# Nanobody mutations against holo-[acyl-carrier-protein] synthase

The target is holo-[acyl-carrier-protein] synthase from Enterobacterales: MRQEKEMSIIGLGVDLIKIERIRKIIFVYKNKFARRILSKREWIEYQNYKKDKAEFLAKRFSVKEAVSKALGTGMSSGIFFNQIEILHEKNTGKPILNPLGNLKLFFKKLGIHNTMISISDEKNYAFSIVTMEK

The starting nanobody, numbered sequentially along its chain: QVQLQESGGGLVQAGGSLRLSCAASGSINSDTVFGWYRQAPGKEREFVAAITHEGITAYADSVKGRFTISRDNAKNTVYLQMNSLKPEDTAVYYCAVIDLTPSRQYYWGQGTQVTVSS

Structure prediction before any mutation:
Amino acid sequence: MRQEKEMSIIGLGVDLIKIERIRKIIFVYKNKFARRILSKREWIEYQNYKKDKAEFLAKRFSVKEAVSKALGTGMSSGIFFNQIEILHEKNTGKPILNPLGNLKLFFKKLGIHNTMISISDEKNYAFSIVTMEK
Amino acid sequence: QVQLQESGGGLVQAGGSLRLSCAASGSINSDTVFGWYRQAPGKEREFVAAITHEGITAYADSVKGRFTISRDNAKNTVYLQMNSLKPEDTAVYYCAVIDLTPSRQYYWGQGTQVTVSS
Repeated sequence: MRQEKEMSIIGLGVDLIKIERIRKIIFVYKNKFARRILSKREWIEYQNYKKDKAEFLAKRFSVKEAVSKALGTGMSSGIFFNQIEILHEKNTGKPILNPLGNLKLFFKKLGIHNTMISISDEKNYAFSIVTMEK
Repeated sequence: QVQLQESGGGLVQAGGSLRLSCAASGSINSDTVFGWYRQAPGKEREFVAAITHEGITAYADSVKGRFTISRDNAKNTVYLQMNSLKPEDTAVYYCAVIDLTPSRQYYWGQGTQVTVSS
């Protein structure tokens, strides 16, 4: 059943994933997983990341899952995780969604003007919440 | 249908504290996330904090260390303890609940005003 009380909100998505699950995927698949889910700029950031790379990928995977859930269509509409580019504001570090390729067109079609993103890690989980407004 | 009711807002001086509450009534699944959002006049709504049923939290960077989210699962109630309040925290604060089941239902409260004077 869908929300009906908040008129400007068009989607809300949440994802929670264990960082250890991502670490196991990296152990098995090395860079293949990261290359599937990261944009070109995120890949460069990942390669230069000096802390736990499993933490980096878990955060990116969880937020991209949350975006897909907020859109309500998932990946079946020709939208891929590497089109969901997560950047950070230079002064604040605030996460910003930069839609690429077909996702950019999809955002325009839906009239999405504001995307709120929170990405955190706690107790070995990556936790992301995404809210989209017209 | 879930109904959310925020309370605890008001006027407070900078440096002060407030505690917001949000009670959910109606049919609610145990696998939920509660969140707080806020909207200042002339600005877009922003995320403040969220908490899972298991107590895993997320905070906006602007409130981290000053605000604490908590929940009482037996009462289906979420709280936001706001300490060291700044004029920039002035906004209408909205409670949300997100059902994590495949239906992904979500609900919003009507909001409570927080005003921080300098």

Every structure and outcome here comes from computation, and no binding has been measured.

1. I98→V trims a CDR3 side chain that rests on L12 and V14, in a strand of the target. The variant ranks better and becomes the parent, the design that the next variant is built on and compared with. Valine keeps both contacts, while the binder's V33 now reaches target V14 and its E44 loses a hydrogen bond to N114. The shorter side chain may let neighbouring residues settle closer.

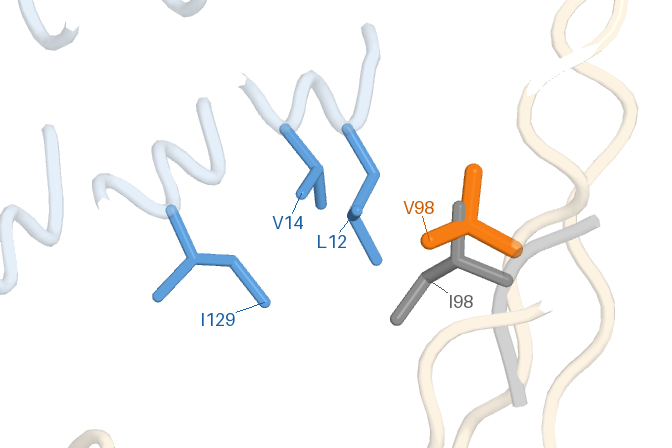
I98→V beside L12, V14 and I129, with the old side chain gray, the new one orange and target residues blue. In every panel, a dashed line is a polar contact in that particular model; the text follows the consensus of the predictions, so the two can differ.

2. A58→L + V98→T changes a CDR2 alanine lying against target F127 and the valine on L12 and V14. The pair ranks about level with the parent, which stays. Leucine extends to the target's S120 and I129, but threonine lets go of L12, and the binder's Y37 loses its hydrogen bond to T131. Gains and losses may cancel.

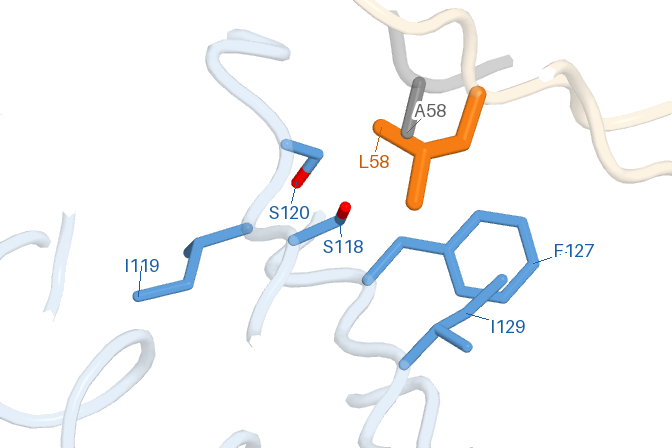
A58→L with target S118, S120, F127 and I129.

3. F34→M + A58→N pairs a CDR1 residue that has no lasting target contact with that same alanine on F127. This is predicted to boost binding, and both mutations carry forward. N58 hydrogen-bonds to the target backbone at S118 and F127 and to the S118 side chain, and also nestles against S120 and I129. An amide can both donate and accept hydrogen bonds, which suits exposed strand backbone. M34 makes no lasting contact, though an indirect contribution remains possible.

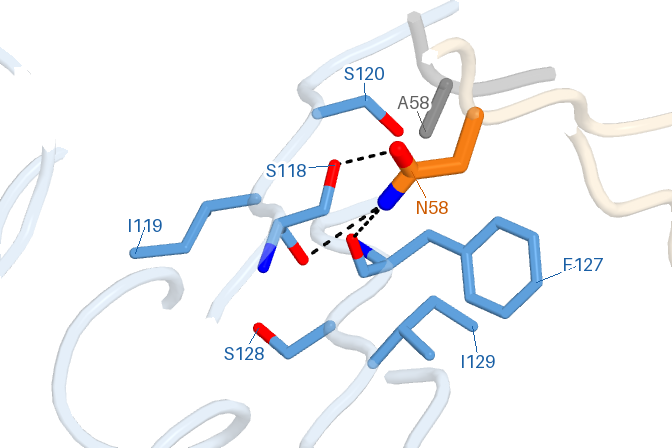
A58→N among target S118, S120, F127 and I129.

4. T52→W + I56→E + N58→K + L100→F alters the CDR2 residues covering target L16, Y125 and F127, the asparagine bonded to S118, and a CDR3 leucine on V14. The variant scores far below the parent and is dropped. The prediction finds no reliable binding mode. Added bulk, charge on a hydrophobic patch and the missing amide are all plausible causes.

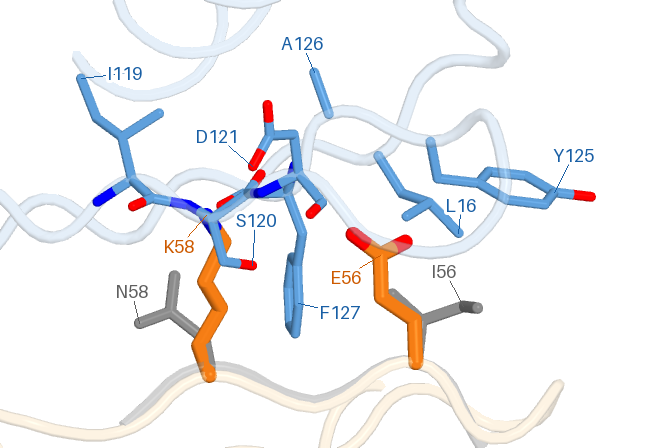
N58→K and I56→E near target L16, S120, Y125 and F127, with the variant overlaid on the parent's pose.

5. In I56→T + T57→W + Y59→N + Y106→R, the old I56 covers the target's L16 patch, T57 hydrogen-bonds to S120 and E122, Y59 grazes S118, and CDR3's Y106 lies on G11 and L12. The set ranks far worse and is discarded. The nanobody docks differently: R106 forms a salt bridge with target E122, while T56 ends up by I9 and G11. The new charge pair apparently cannot make up for the original arrangement.

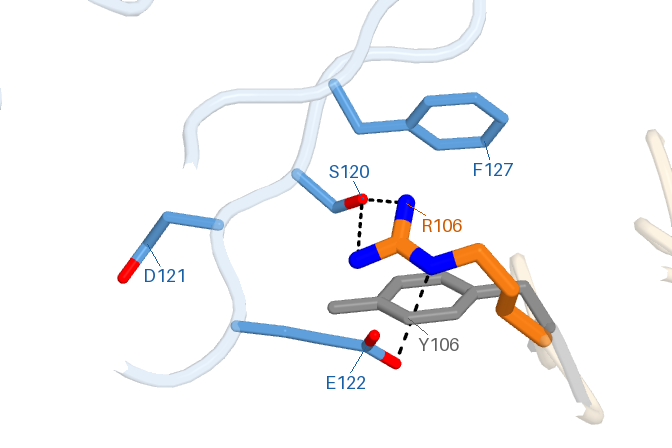
Y106→R with target S120, E122 and F127, with the parent overlaid on the variant's pose.

6. V33→L + T57→S + N58→Y + Y106→G changes a CDR1 valine touching target V14 and F127, both hydrogen-bonding CDR2 residues, and the tyrosine over L12. It is predicted to diminish binding sharply, so the parent stays. No dependable complex emerges. A tyrosine ring may fit poorly in the asparagine's place, but any of these mutations could contribute.

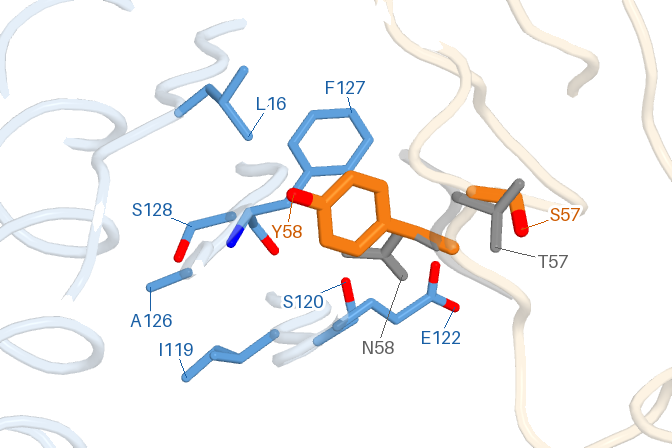
N58→Y and T57→S near target S120, E122 and F127, with the variant overlaid on the parent's pose.

7. T52→M + R104→E replaces a threonine against target L16 and F127, and a CDR3 arginine against K69 in a target helix. The variant ranks worse and is set aside. M52 keeps the same partners and E104 gains a salt bridge with K69, yet the binder's F47, A50 and L100 lose contact with M116, F127 and V14, respectively. That lost packing may outweigh the charge pair.

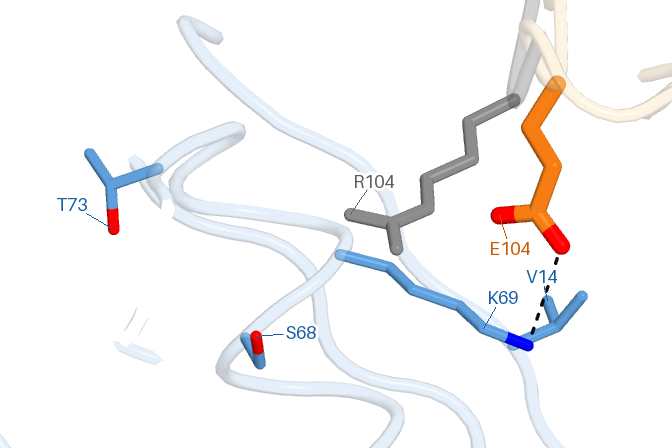
R104→E beside target V14, S68, K69 and T73.

8. T52→S + H53→S + L100→R + Y106→V revisits the threonine on target L16 and F127, along with a CDR2 histidine lacking steady contacts, the leucine on V14 and the tyrosine on G11 and L12. The variant scores above the parent and replaces it. R100 spans target V14 and L16, V106 still touches L12, S52 only brushes its old partners, and S53 stays clear. The binder's A50 also picks up I129. Smaller side chains may ease the fit while arginine's long hydrocarbon stem covers the strand, but no single mutation can be credited.

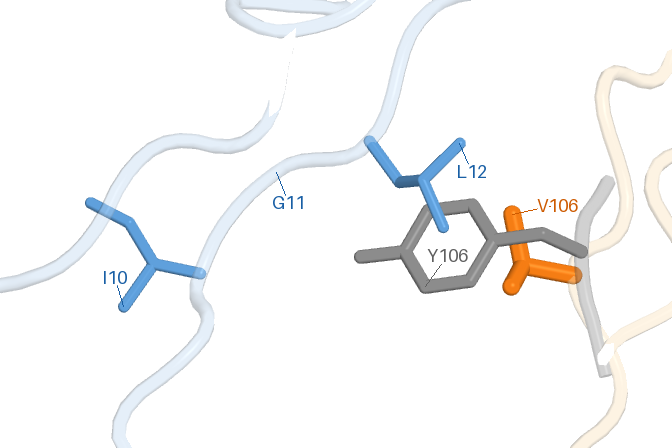
Y106→V next to target I10, G11 and L12.

9. A50→I + T57→V + V98→R + R104→H changes the CDR2 alanine on target F127 and I129, the threonine bonded to S120 and E122, the valine on L12 and V14, and the arginine by K69. The combination is predicted to be very harmful and is not kept. Its placement on the target is too uncertain to read contacts from. Crowding at position 50 and a large charged group at 98 are reasonable suspects.

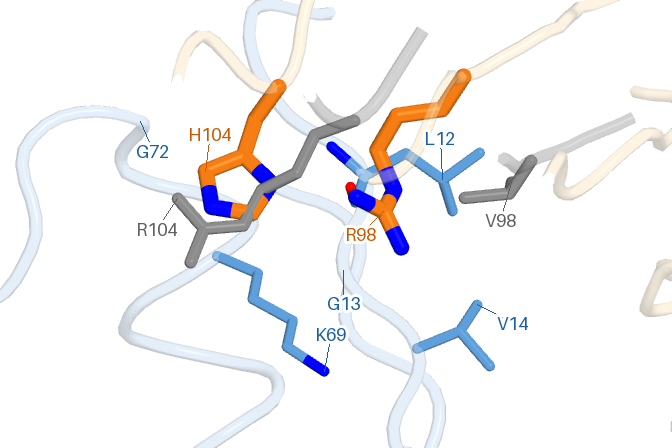
V98→R and R104→H near target L12, V14 and K69.

10. I51→T + G55→N concerns CDR2 residues that only skim the target, I51 at F127 and G55 at E122 and K123. The change is predicted to be harmless but no improvement, leaving the parent in place. T51 remains peripheral, and N55 adds a backbone hydrogen bond to target K123. Such a bond at the rim probably gains little over bonding to water.

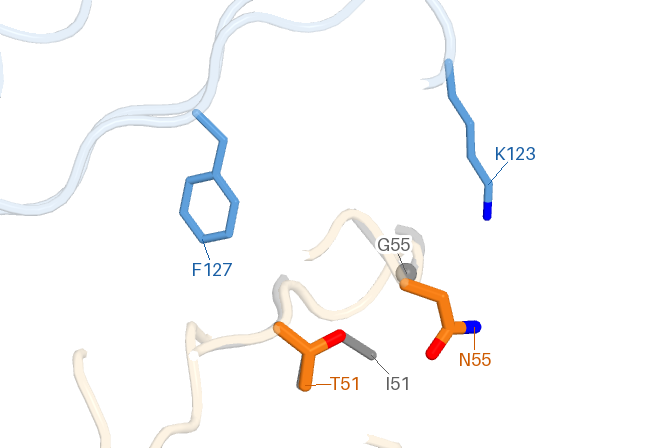
G55→N and I51→T with target K123 and F127.

11. R100→S + R104→N removes the CDR3 arginines, the first lying across target V14 and L16, the second against K69. The variant ranks about the same, and the parent is retained. S100 loses touch with the target, while N104 stays by K69 and hydrogen-bonds to the L12 backbone. Either the effects offset each other or neither arginine matters much.

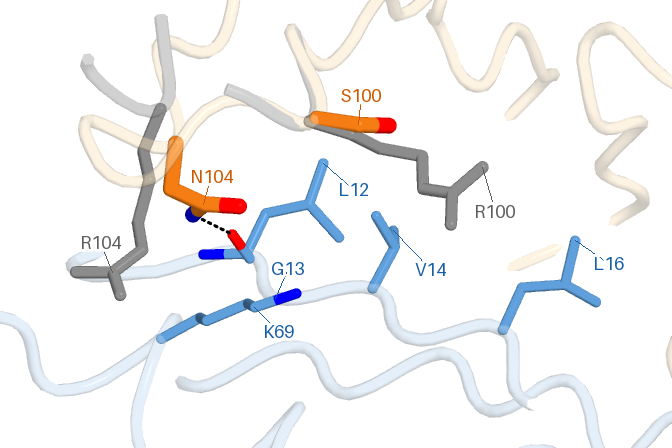
R104→N and R100→S along target L12, V14, L16 and K69.

12. N58→S shortens the residue that bonds to the target's S118 side chain and to the backbone at S118 and F127. It scores below the parent and is dropped. Serine still hydrogen-bonds to S118 and touches F127, but the backbone bonds disappear, as does packing with S120 and I129. As a lone mutation, it points to the value of asparagine's reach and amide group.

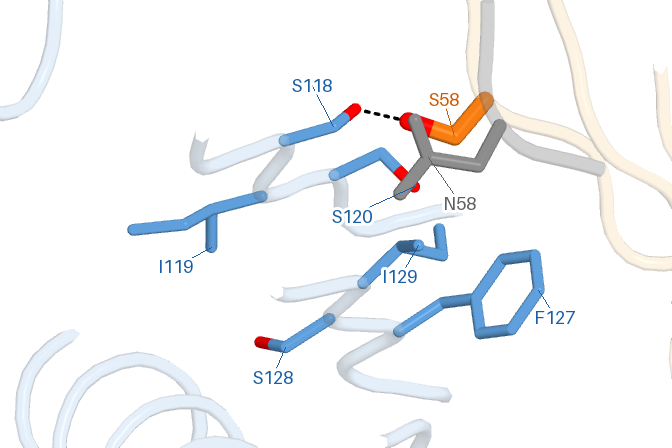
N58→S facing target S118, S120, F127 and I129.

13. N58→P changes the same asparagine, wedged between target S118 and F127. This ranks far worse, so asparagine stays. Proline touches F127 without any of the hydrogen bonds, and the binder's A50 loses F127 and I129 while its Y37 loses L12. The rigid ring may also distort CDR2, which would explain a larger drop than with serine.

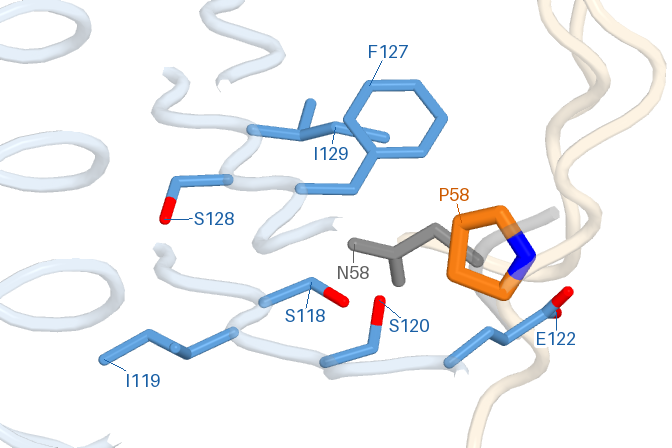
N58→P amid target S118, S120, F127 and I129.

14. T57→Y + R104→Y swaps the threonine bonded to target S120 and E122 and the arginine resting on K69. The variant scores on a par with the parent and is not adopted. Y57 keeps the backbone bond to S120 but merely leans on E122, while Y104 bonds to the target backbone at L12 and V14. Position 57 can evidently take a ring, perhaps because its S120 bond uses the main chain.

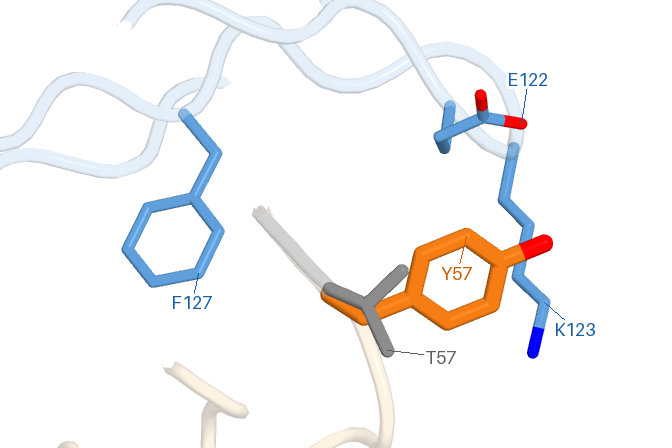
T57→Y beside target E122, K123 and F127.

15. I56→V + N58→H + Y59→M + R104→P alters the isoleucine spread over target L16, E122, K123, Y125 and F127, the asparagine and tyrosine by S118, and the arginine at K69. It is predicted to diminish binding and is left behind. H58 preserves the bonds to S118 but not the one to the F127 backbone, and V56 no longer reaches E122 or K123. The binder's A50 loses its packing and T57 its S120 bond, suggesting that CDR2 sits less snugly.

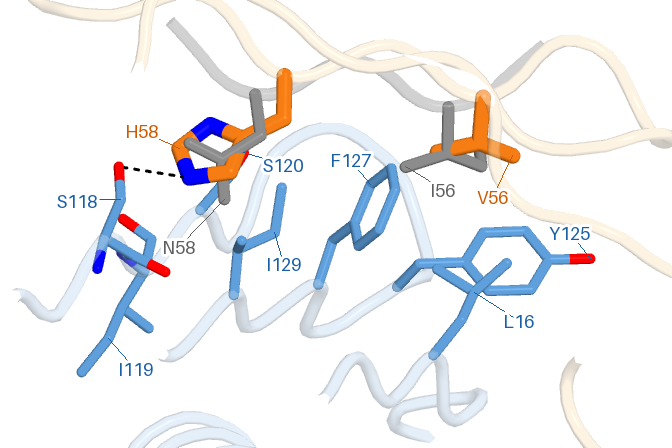
N58→H and I56→V with target L16, S118, Y125 and F127.

The best design overall is variant 8, which ranks far better than the start and has a confidently predicted interface. It carries F34→M + T52→S + H53→S + A58→N + I98→V + L100→R + Y106→V.

Its sequence is: QVQLQESGGGLVQAGGSLRLSCAASGSINSDTVMGWYRQAPGKEREFVAAISSEGITNYADSVKGRFTISRDNAKNTVYLQMNSLKPEDTAVYYCAVVDRTPSRQVYWGQGTQVTVSS

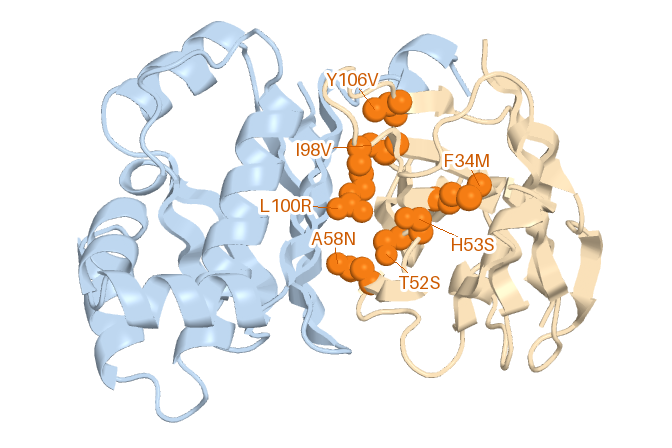
The final complex, with the target pale blue, the binder pale orange and side chains that differ from the start as orange spheres.

The predictions favor a binder that covers the target's hydrophobic strands and hydrogen-bonds to their exposed backbone. The clearest preference is asparagine at binder position 58, bridging target S118 and F127, with the main chain of neighbouring T57 bonded to S120.

Around this anchor, they favor compact nonpolar side chains on the binder: V33 and A50 against target F127, I56 over L16 and Y125, and V98 and V106 on the L12 strand. Framework residues complete the surface, with F47 on target M116 and I129, W108 on I9 and L12, and Y37 hydrogen-bonded to T131. Binder positions 51, 55, 100 and 104 appear more forgiving.

The predictions argue against serine or proline at 58, and against trading packing for a salt bridge. Extra bulk at binder positions 50 and 52 and charge at 56 or 98 also look risky, though these appear only alongside other mutations.